# An antibody Fv against Mycobacterium tuberculosis L,D-transpeptidase 1

This site on the catalytic domain of Mycobacterium tuberculosis L,D-transpeptidase 1 mixes nonpolar side chains, charged groups and exposed backbone across strands, loops and a short helical segment. A binder has to displace water from this uneven surface while compensating the polar groups it buries.

Target sequence: LIGVASISAHTFTVSRNGEVLRTMPASLGKPSRPTPIGSFHAMSKERTVVMDSRTIGIPLNSSDGYLLTAHYAVRVTWSGVYVHSAPWSVNSQGYANVSHGCINLSPDNAAWYFDAVTVGDPIEVV

Starting Fv: VH: QVQLVQSGAEVKKPGASVKVSCKASGYTFTKHWMHWVRQAPGQGLEWMGYIFPKNGVTKYNEKFKGKATMTSDTSASTAYMELSSLRSDDTAVYYCARLGDSHRSGFAYWGQGTTVTVSS VL: DIVMTQSPSTLSASVGDRVTITCKASQSIYRDLAWYQQKPGKAPKLLISDASTLQSGVPSRFSGSGSGTEFTLTISSLQPDDFATYFCQQFYLDTATFGQGTKLEIK

A model of the two together, with the target as the first chain:
């Protein structure tokens, strides 16, 4: 299974053996916190992940502070870029990059990818 | 308590190969990526790559492609790193390492290191 | 590749001193930096993850700071056990790069 996240197209496209299975609207990292371009792997799968800015020294009340529970999370980088369910950004998915680096999908699309992906599967960011 | 126990020191001649082992205990071996790091005498640390033991997916530092081959044996909870066509500049301590369990952890768990000496 | 440059290469100091070691990245790695201590003949020991998060069991005299391209490790009051070599390491993506090391010697 190969996932391709497109910064410019605001999509996450999943294929198997060259056949596109699903093209999903996505919202990637905003210009100040871009999703890194490169060739990665699905590093781990977590049904829920608490994303708490305090664990990296950022107060919750700062402009960069966050405390989020992400569902259907697939880890892309050691630093904590994930593909995950992001119901808060569905209006931006397919149209604008608004995250702090993660690849935001609708709840249904995130659940589908989470169930389909195996740890080690390629994830490309272009 | 996570433990990584490596095989003993090796002395090899140029052109030979060596296979270093790293036996893991205290965690589920197939659920965590294993990394390899080398340190030449009197030098700093160099990351060599990683392997996911369950399915054998690897990534190598470009410097070590063609030199190093990482494998694992899930039934023995053991990761391996083989170095081929040894040269004197392959003399180093080789470590296996694993990231810690916390979000955004560095390498919290290290093997004791395996010294490989390549000399004629 | 992301290059990590430490300064100084060697630092001489006395017990009780405040010591600062700097690590610079060739591009922004945000806060994705770890610090390690290594004593002769031993594997590295993780001190700090994510630029500033102290590893369990590490004395509170160790602290880390910085983001982007410049990071520091500070030892507020040097103890005899702290004479060692220190490495920074980036893990911004899925690879890793270490700094060249800083040897902290007793004066």
């Amino acid at each position: 299974l190969i996932g391709v996240a497109s910064i410019s197209a605001h999509t996450f496209t999943v294929s198997r053996n060259g056949e596109v299975l699903r093209t999903m609207p996505a919202s990637l990292g905003k210009p100040s916190r871009p999703t890194p371009i490169g060739s990665f792997h699905a590093m781990s799968k977590e049904r829920t992940v608490v994303m708490d800015s305090r664990t990296i020294g950022i107060p919750l009340n700062s402009s960069d502070g966050y405390l989020l529970t992400a569902h259907y999370a697939v880890r892309v980088t050691w630093s904590g870029v994930y593909v995950h369910s992001a119901p808060w950004s569905v209006n931006s998915q397919g149209y604008a990059n608004v995250s702090h680096g993660c690849i935001n999908l609708s709840p249904d699309n995130a659940a589908w990818y989470f169930d389909a992906v195996t740890v080690g599967d390629p994830i490309e960011v272009v | 308590q996570v433990q990584l126990v490596q095989s003993g020191a090796e002395v090899k001649k140029p052109g030979a190969s060596v296979k270093v082992s790293c036996k893991a205990s205290g965690y589920t071996f197939t659920k965590h990526w294993m990394h390899w790091v080398r340190q030449a005498p009197g030098q700093g640390l160099e990351w060599m790559g990683y392997i996911f033991p369950k399915n054998g997916v690897t990534k190598y530092n470009e410097k070590f492609k063609g030199k190093a081959t990482m494998t694992s044996d899930t039934s023995a909870s053991t990761a391996y790193m083989e170095l081929s066509s040894l040269r004197s500049d392959d003399t180093a301590v080789y470590y296996c390492a694993r990231l810690g369990d916390s979000h955004r952890s560095g390498f919290a768990y290290w093997g004791q290191g395996t010294t490989v000496t390549v000399s004629s | 590749d992301i290059v990590m440059t430490q300064s100084p290469s060697t630092l001489s100091a006395s017990v009780g001193d405040r010591v600062t070691i700097t690590c610079k990245a060739s591009q922004s790695i945000y806060r994705d930096l770890a610090w390690y201590q290594q004593k002769p003949g031993k594997a590295p020991k993780l001190l700090i993850s994510d630029a500033s998060t102290l590893q369990s069991g590490v004395p509170s005299r160790f602290s880390g700071s910085g983001s982007g391209t410049e990071f520091t490790l500070t030892i507020s009051s040097l103890q005899p056990d702290d004479f060692a070599t220190y490495f920074c390491q980036q893990f911004y993506l899925d690879t890793a790069t270490f700094g060249q090391g800083t040897k902290l010697e007793i004066k």

All structures and binding effects here come from computer predictions of the complex and assessment of its interface, not from measurement. Numbering is sequential along each chain rather than by an antibody scheme. Binder residues are always marked heavy or light, and the rest belong to the target. Each round modifies the parent, the best design so far.

Round 1. Heavy N55L replaces a CDR-H2 asparagine that hydrogen-bonds to the backbone of target V119. The replacement is predicted to be strongly deleterious. No reliable binding arrangement emerges, so new contacts cannot be read. Leucine is similar in size but lacks the amide, which suggests that the hydrogen bond matters.

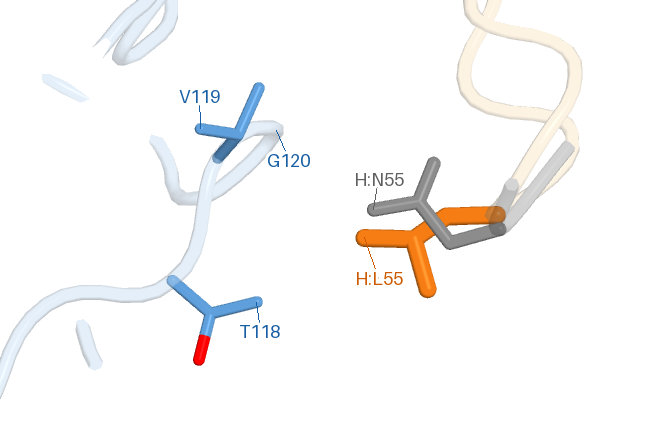
Heavy N55L, with the old side chain gray, the new one orange, and target T118, V119 and G120 blue. Each close-up shows one of several predicted models, with close polar atoms joined by dashes; only those that persist from model to model count as bonds in the text.

Round 2. Light L93D changes a CDR-L3 leucine that rests on target P36 and F40 and pairs its backbone with that of W78. This is predicted to be highly deleterious. Aspartate only grazes F40 and W78, and despite new hydrogen bonds elsewhere, heavy H35, heavy Y50 and light F91 lose their packing against W78. A short, charged side chain probably suits this nonpolar patch poorly.

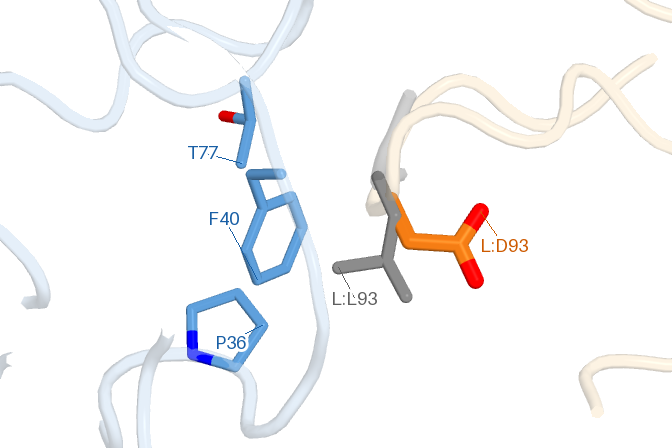
Light L93D beside target P36, F40 and T77.

Round 3. Light D94W alters a CDR-L3 aspartate that touches target F40 and M43 and hydrogen-bonds through its backbone to W78. The predicted effect is severely deleterious. The model cannot place the antibody with confidence, perhaps because an indole is too bulky for this space.

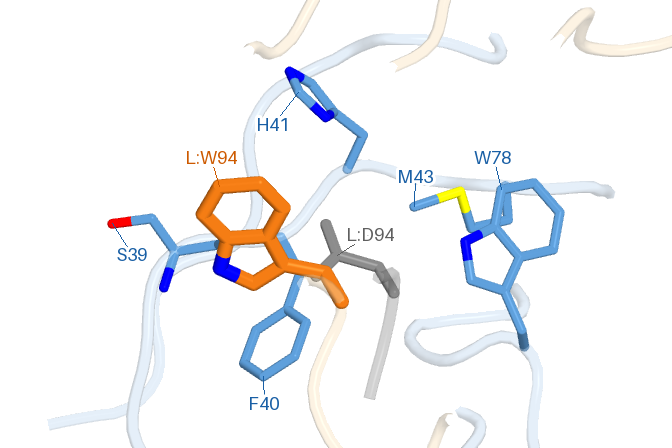
Light D94W with target F40, H41, M43 and W78.

Round 4. Heavy W33I exchanges a CDR-H1 tryptophan that spans target M43, W78, V119 and G120 and hydrogen-bonds to the M43 backbone. It is predicted to be deleterious. Isoleucine reaches only M43 and W78, and the antibody shifts, gaining hydrogen bonds to M43 and T55 but losing those to H41 and V119. The broad ring seems to help set the antibody's position.

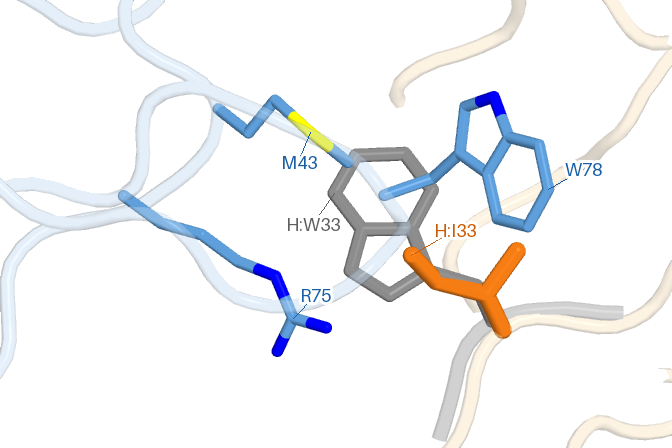
Heavy W33I near target M43, R75 and W78, with the old binder laid onto the new pose.

Round 5. Heavy W33V/light S52Y replaces the same tryptophan along with a CDR-L2 serine that has no consistent target contact. Together they are predicted to be strongly deleterious, and no dependable complex results. Losing the indole is a plausible cause given round 4, but the tyrosine's share cannot be separated.

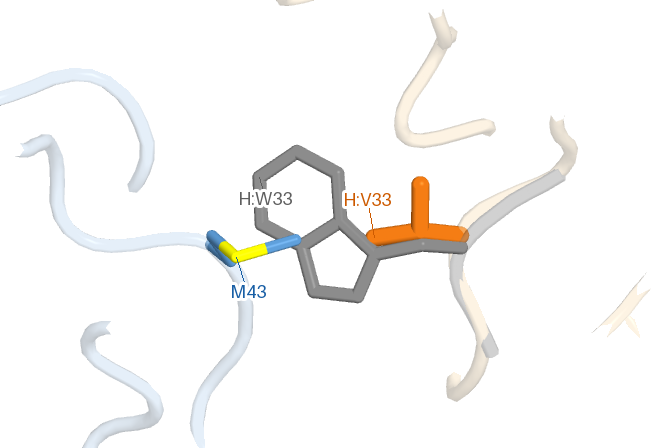
Heavy W33V near target M43, with the old binder superposed on the new pose.

Round 6. Heavy R104F changes a CDR-H3 arginine that contacts target S79 and hydrogen-bonds to its backbone. The change is predicted to be neutral, and the parent stays. Phenylalanine lies against R75 and W78, while heavy H103 leaves Y82. The new packing may simply offset what is lost.

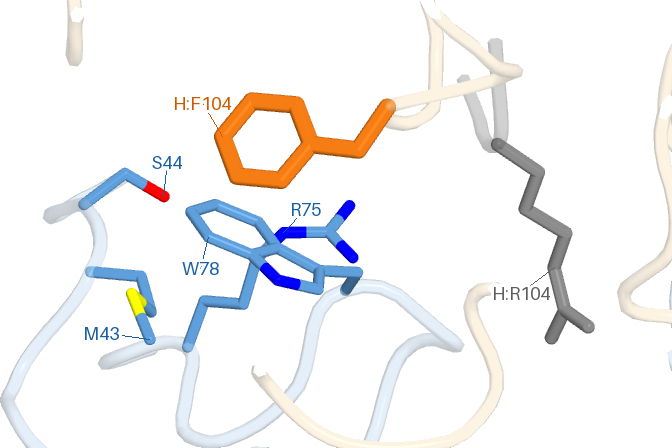
Heavy R104F with target M43, R75 and W78, the old binder overlaid on the new pose.

Round 7. Heavy H103R replaces a CDR-H3 histidine that leans on target Y82. This replacement is predicted to be beneficial and enters the parent. Arginine contacts E46 and V49, forms a salt bridge with E46, and hydrogen-bonds through its backbone to R75. Its length and positive charge probably open up contacts unavailable to histidine.

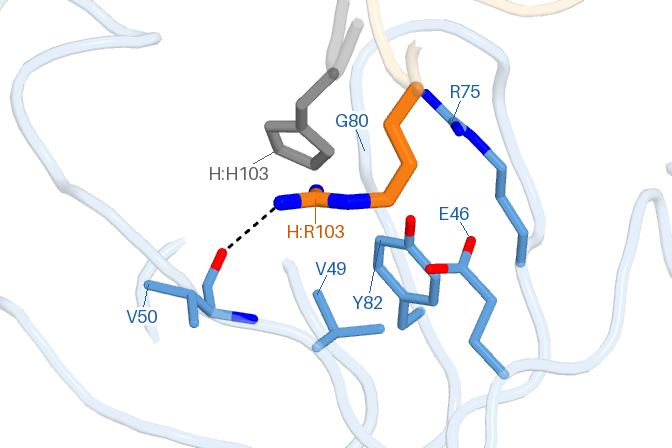
Heavy H103R among target E46, V49, R75 and Y82.

Round 8. Light R31K alters a CDR-L1 arginine that touches target T55 in the current parent. The prediction is neutral, so it is not retained. Lysine touches G57 instead, and heavy R103 gains a hydrogen bond to Y82. The two flexible cations appear interchangeable here.

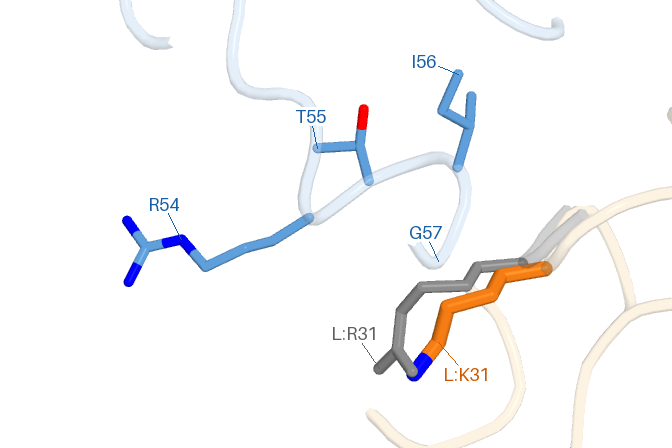
Light R31K beside target T55, I56 and G57.

Round 9. Heavy L99F enlarges a CDR-H3 leucine that sits against target W78. Phenylalanine is predicted to be deleterious. It still meets W78, and the light chain gains contacts with G57 and S79, but heavy W33 loses its packing against H41. The rigid ring may disturb its neighbors, though the contacts give no clear explanation.

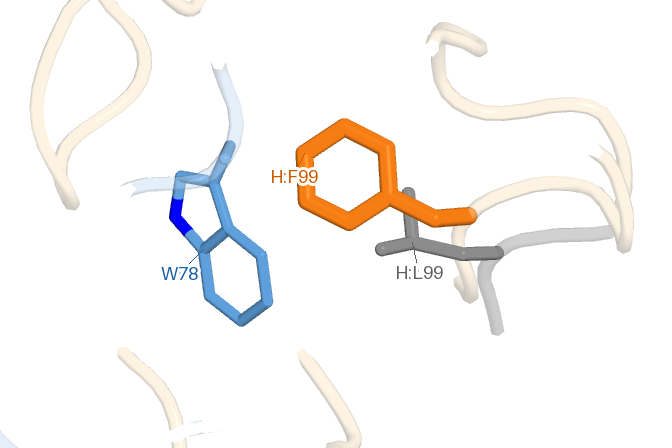
Heavy L99F next to target W78.

Round 10. Light L93M returns to the leucine that covers target P36 and F40 and bonds to the W78 backbone. A deleterious effect is predicted. Methionine keeps the packing but loses the backbone bond, while heavy R103 trades its E46 salt bridge for contacts with G80 and Y82. With round 2, this suggests that both nonpolar character and leucine's branched shape count.

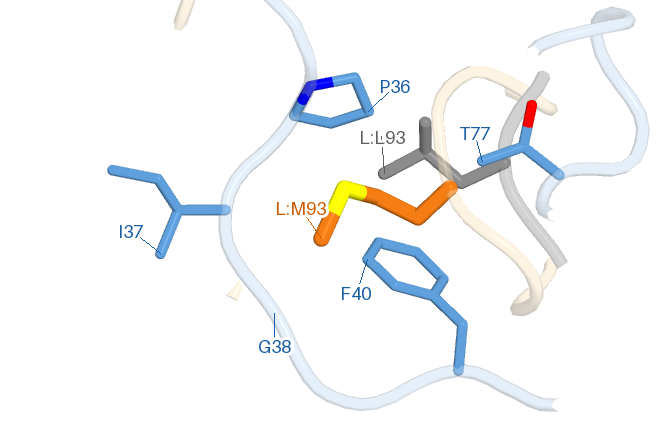
Light L93M with target P36, F40 and T77.

Round 11. Light R31I/light D32S changes adjacent CDR-L1 residues that contact target T55 and S79, respectively. The pair is predicted to be beneficial, and both are carried forward. Isoleucine stays on T55, serine only brushes S79, and heavy R103 loses its E46 salt bridge and its bond to R75. These contacts do not explain the gain. Uncharged residues may cost less to bury, but neither replacement can be credited alone.

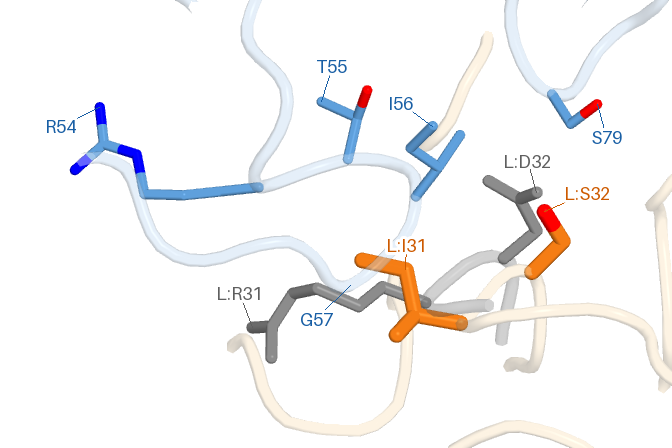
Light R31I/light D32S near target T55, I56 and S79.

Round 12. Heavy Y50L/light S32N replaces a CDR-H2 tyrosine that hydrogen-bonds to target H41 and touches M43 and W78, plus the serine near S79. This combination is predicted to be deleterious. Leucine scarcely reaches M43, asparagine settles against S79, and light D94 loses its M43 contact and its bond to W78. The missing tyrosine ring and hydroxyl may be responsible, although the two effects are not isolated.

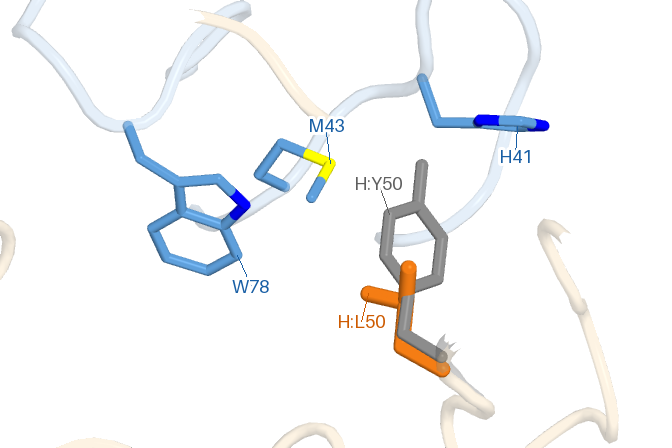
Heavy Y50L with target H41, M43 and W78.

Round 13. Heavy N55Q lengthens the amide side chain that bonds to the target V119 backbone. The extra methylene is predicted to be deleterious. Glutamine keeps that bond, touches G120 and bonds to D121, yet heavy Y50 loses packing against M43 and W78, as does light Y92 against S79. Considering round 1 as well, the position seems to need a polar group at asparagine's reach.

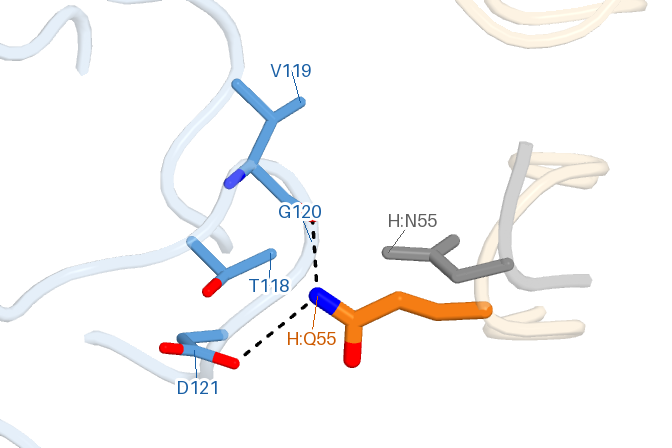
Heavy N55Q beside target V119, G120 and D121.

Round 14. Heavy H35L changes a CDR-H1 histidine lying against target W78. It is predicted to be neutral, leaving the parent unchanged. Leucine makes no persistent contact and heavy Y50 loses interactions with H41 and W78, but heavy R103 now touches W78 and light L93 touches T77. These adjustments may compensate.

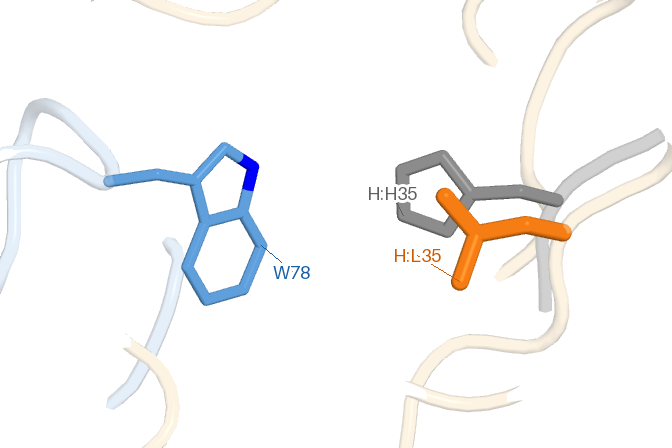
Heavy H35L next to target W78.

Round 15. Heavy R104E reverses the charge of an arginine that now sits near the likewise positive target R75. The reversal is predicted to be neutral and is not kept. Glutamate finds no stable partner, heavy R103 approaches R75, and the light chain loses contacts with I56 and S79. Any relief from repulsion may be cancelled by these changes.

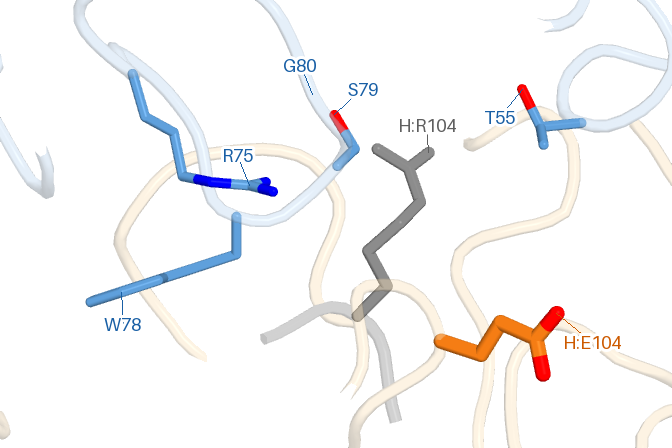
Heavy R104E with target R75, W78 and S79.

Round 16. Heavy R104L puts a nonpolar residue in place of the same arginine near target R75. Again the predicted effect is neutral, and the parent stands. Leucine contacts T55 and S79, and heavy R103 hydrogen-bonds to both, while some packing against W78 and M43 disappears. Such different side chains faring alike suggests that this position contributes little specificity.

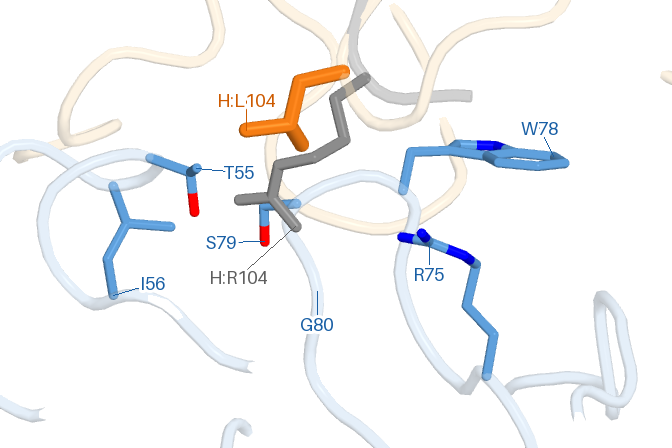
Heavy R104L among target T55, R75 and S79.

Round 17. Heavy V57S/heavy K59Y alters a CDR-H2 valine touching target H41 and G120 and a lysine bonded to the S39 backbone. The pair is predicted to be neutral and is set aside. Serine skims V119 and G120, while tyrosine covers H41 and bonds to the G120 backbone. Heavy W33 loses much of its packing, but heavy W47 reaches W78, so gains and losses plausibly balance.

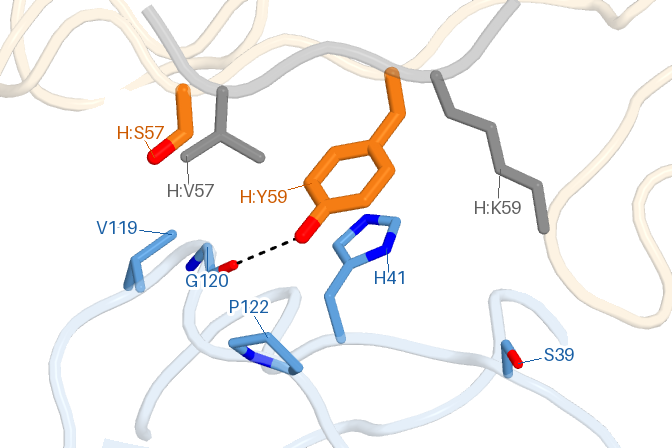
Heavy V57S/heavy K59Y with target S39, H41, V119 and G120.

Round 18. Heavy S105P replaces a CDR-H3 serine with no regular target contact. Proline is predicted to be slightly beneficial and joins the parent. It makes only glancing contact with W78, and light Y92 loses packing and backbone pairing with S79. The contacts do not account for the small gain, which might come from a stiffer loop.

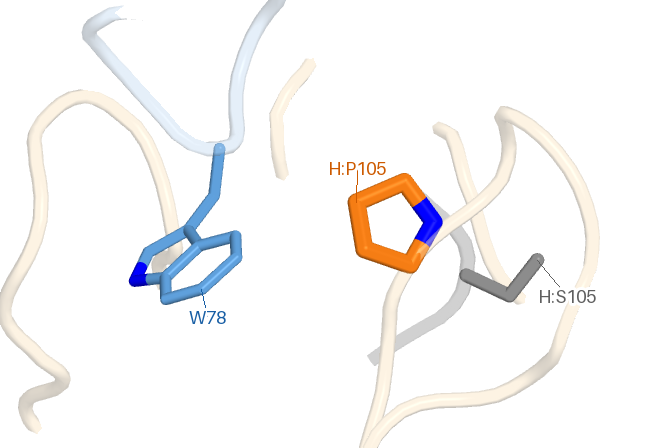
Heavy S105P near target W78.

Round 19. Heavy W33M/light D94I replaces the tryptophan spanning target H41, M43, W78, V119 and G120, and the aspartate that touches F40 and M43 and bonds to W78. The result is predicted to be strongly deleterious. Isoleucine preserves the aspartate's contacts, but methionine touches only W78. Heavy F52 moves onto the vacated surface, and heavy N55 loses its V119 bond. This points toward loss of the indole, without excluding a cost from isoleucine.

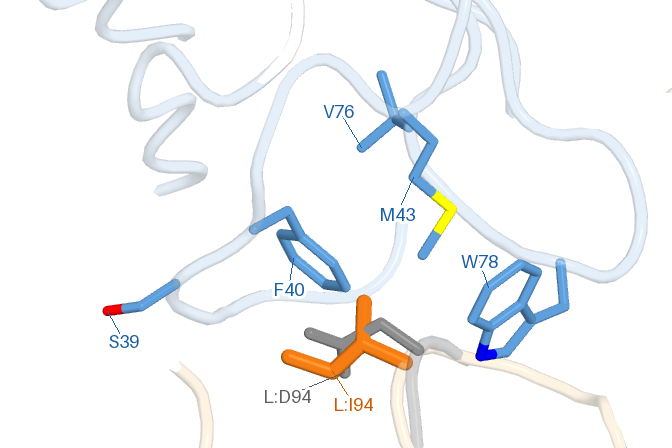
Light D94I with target F40, M43 and W78.

The best design overall is the parent from round 18, carrying heavy H103R/heavy S105P/light R31I/light D32S. It is predicted to bind far better than the starting Fv, and its interface is modelled with confidence.

Final Fv: VH: QVQLVQSGAEVKKPGASVKVSCKASGYTFTKHWMHWVRQAPGQGLEWMGYIFPKNGVTKYNEKFKGKATMTSDTSASTAYMELSSLRSDDTAVYYCARLGDSRRPGFAYWGQGTTVTVSS VL: DIVMTQSPSTLSASVGDRVTITCKASQSIYISLAWYQQKPGKAPKLLISDASTLQSGVPSRFSGSGSGTEFTLTISSLQPDDFATYFCQQFYLDTATFGQGTKLEIK

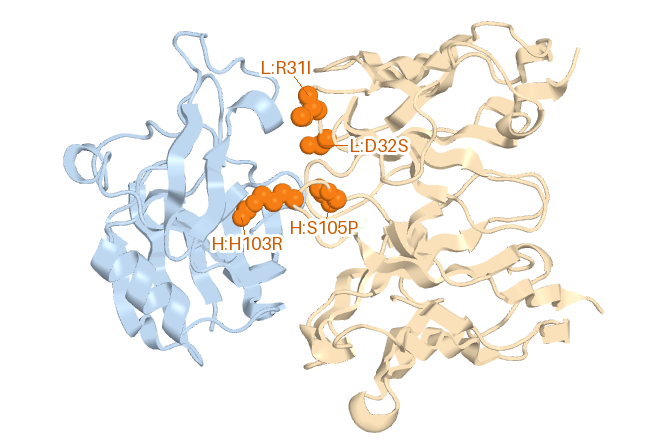
The whole final complex, with the target pale blue, the binder pale orange, and side chains that differ from the start as orange spheres.

The predictions favor a binder that fits closely around target W78, M43, H41 and F40 while hydrogen-bonding to nearby backbone. Heavy W33 supplies a broad aromatic face and a bond to the M43 backbone, and heavy N55 offers a short amide to V119. Leucine is preferred at light 93, over P36 and F40, and at heavy 99, against W78. Heavy Y50 and light D94 also look worth keeping, though much of that evidence comes from paired replacements. Light F91 and light Y92 make backbone hydrogen bonds to S79, but their side-chain preferences are untested.

The predicted gains lie around this core: a long arginine at heavy 103 reaching V49, the uncharged isoleucine and serine together at light 31 and 32, and, more modestly, proline at heavy 105. The E46 salt bridge is absent from the final model, so it appears dispensable. Heavy 104 tolerates varied chemistry, and heavy 35 accepts leucine.

The models argue against shrinking heavy W33, putting aromatic bulk at light 94 or heavy 99, placing an acid or methionine at light 93, and lengthening heavy N55 or removing its amide. They also caution against judging a replacement by its own contacts, since a local gain can accompany lost packing elsewhere in the core.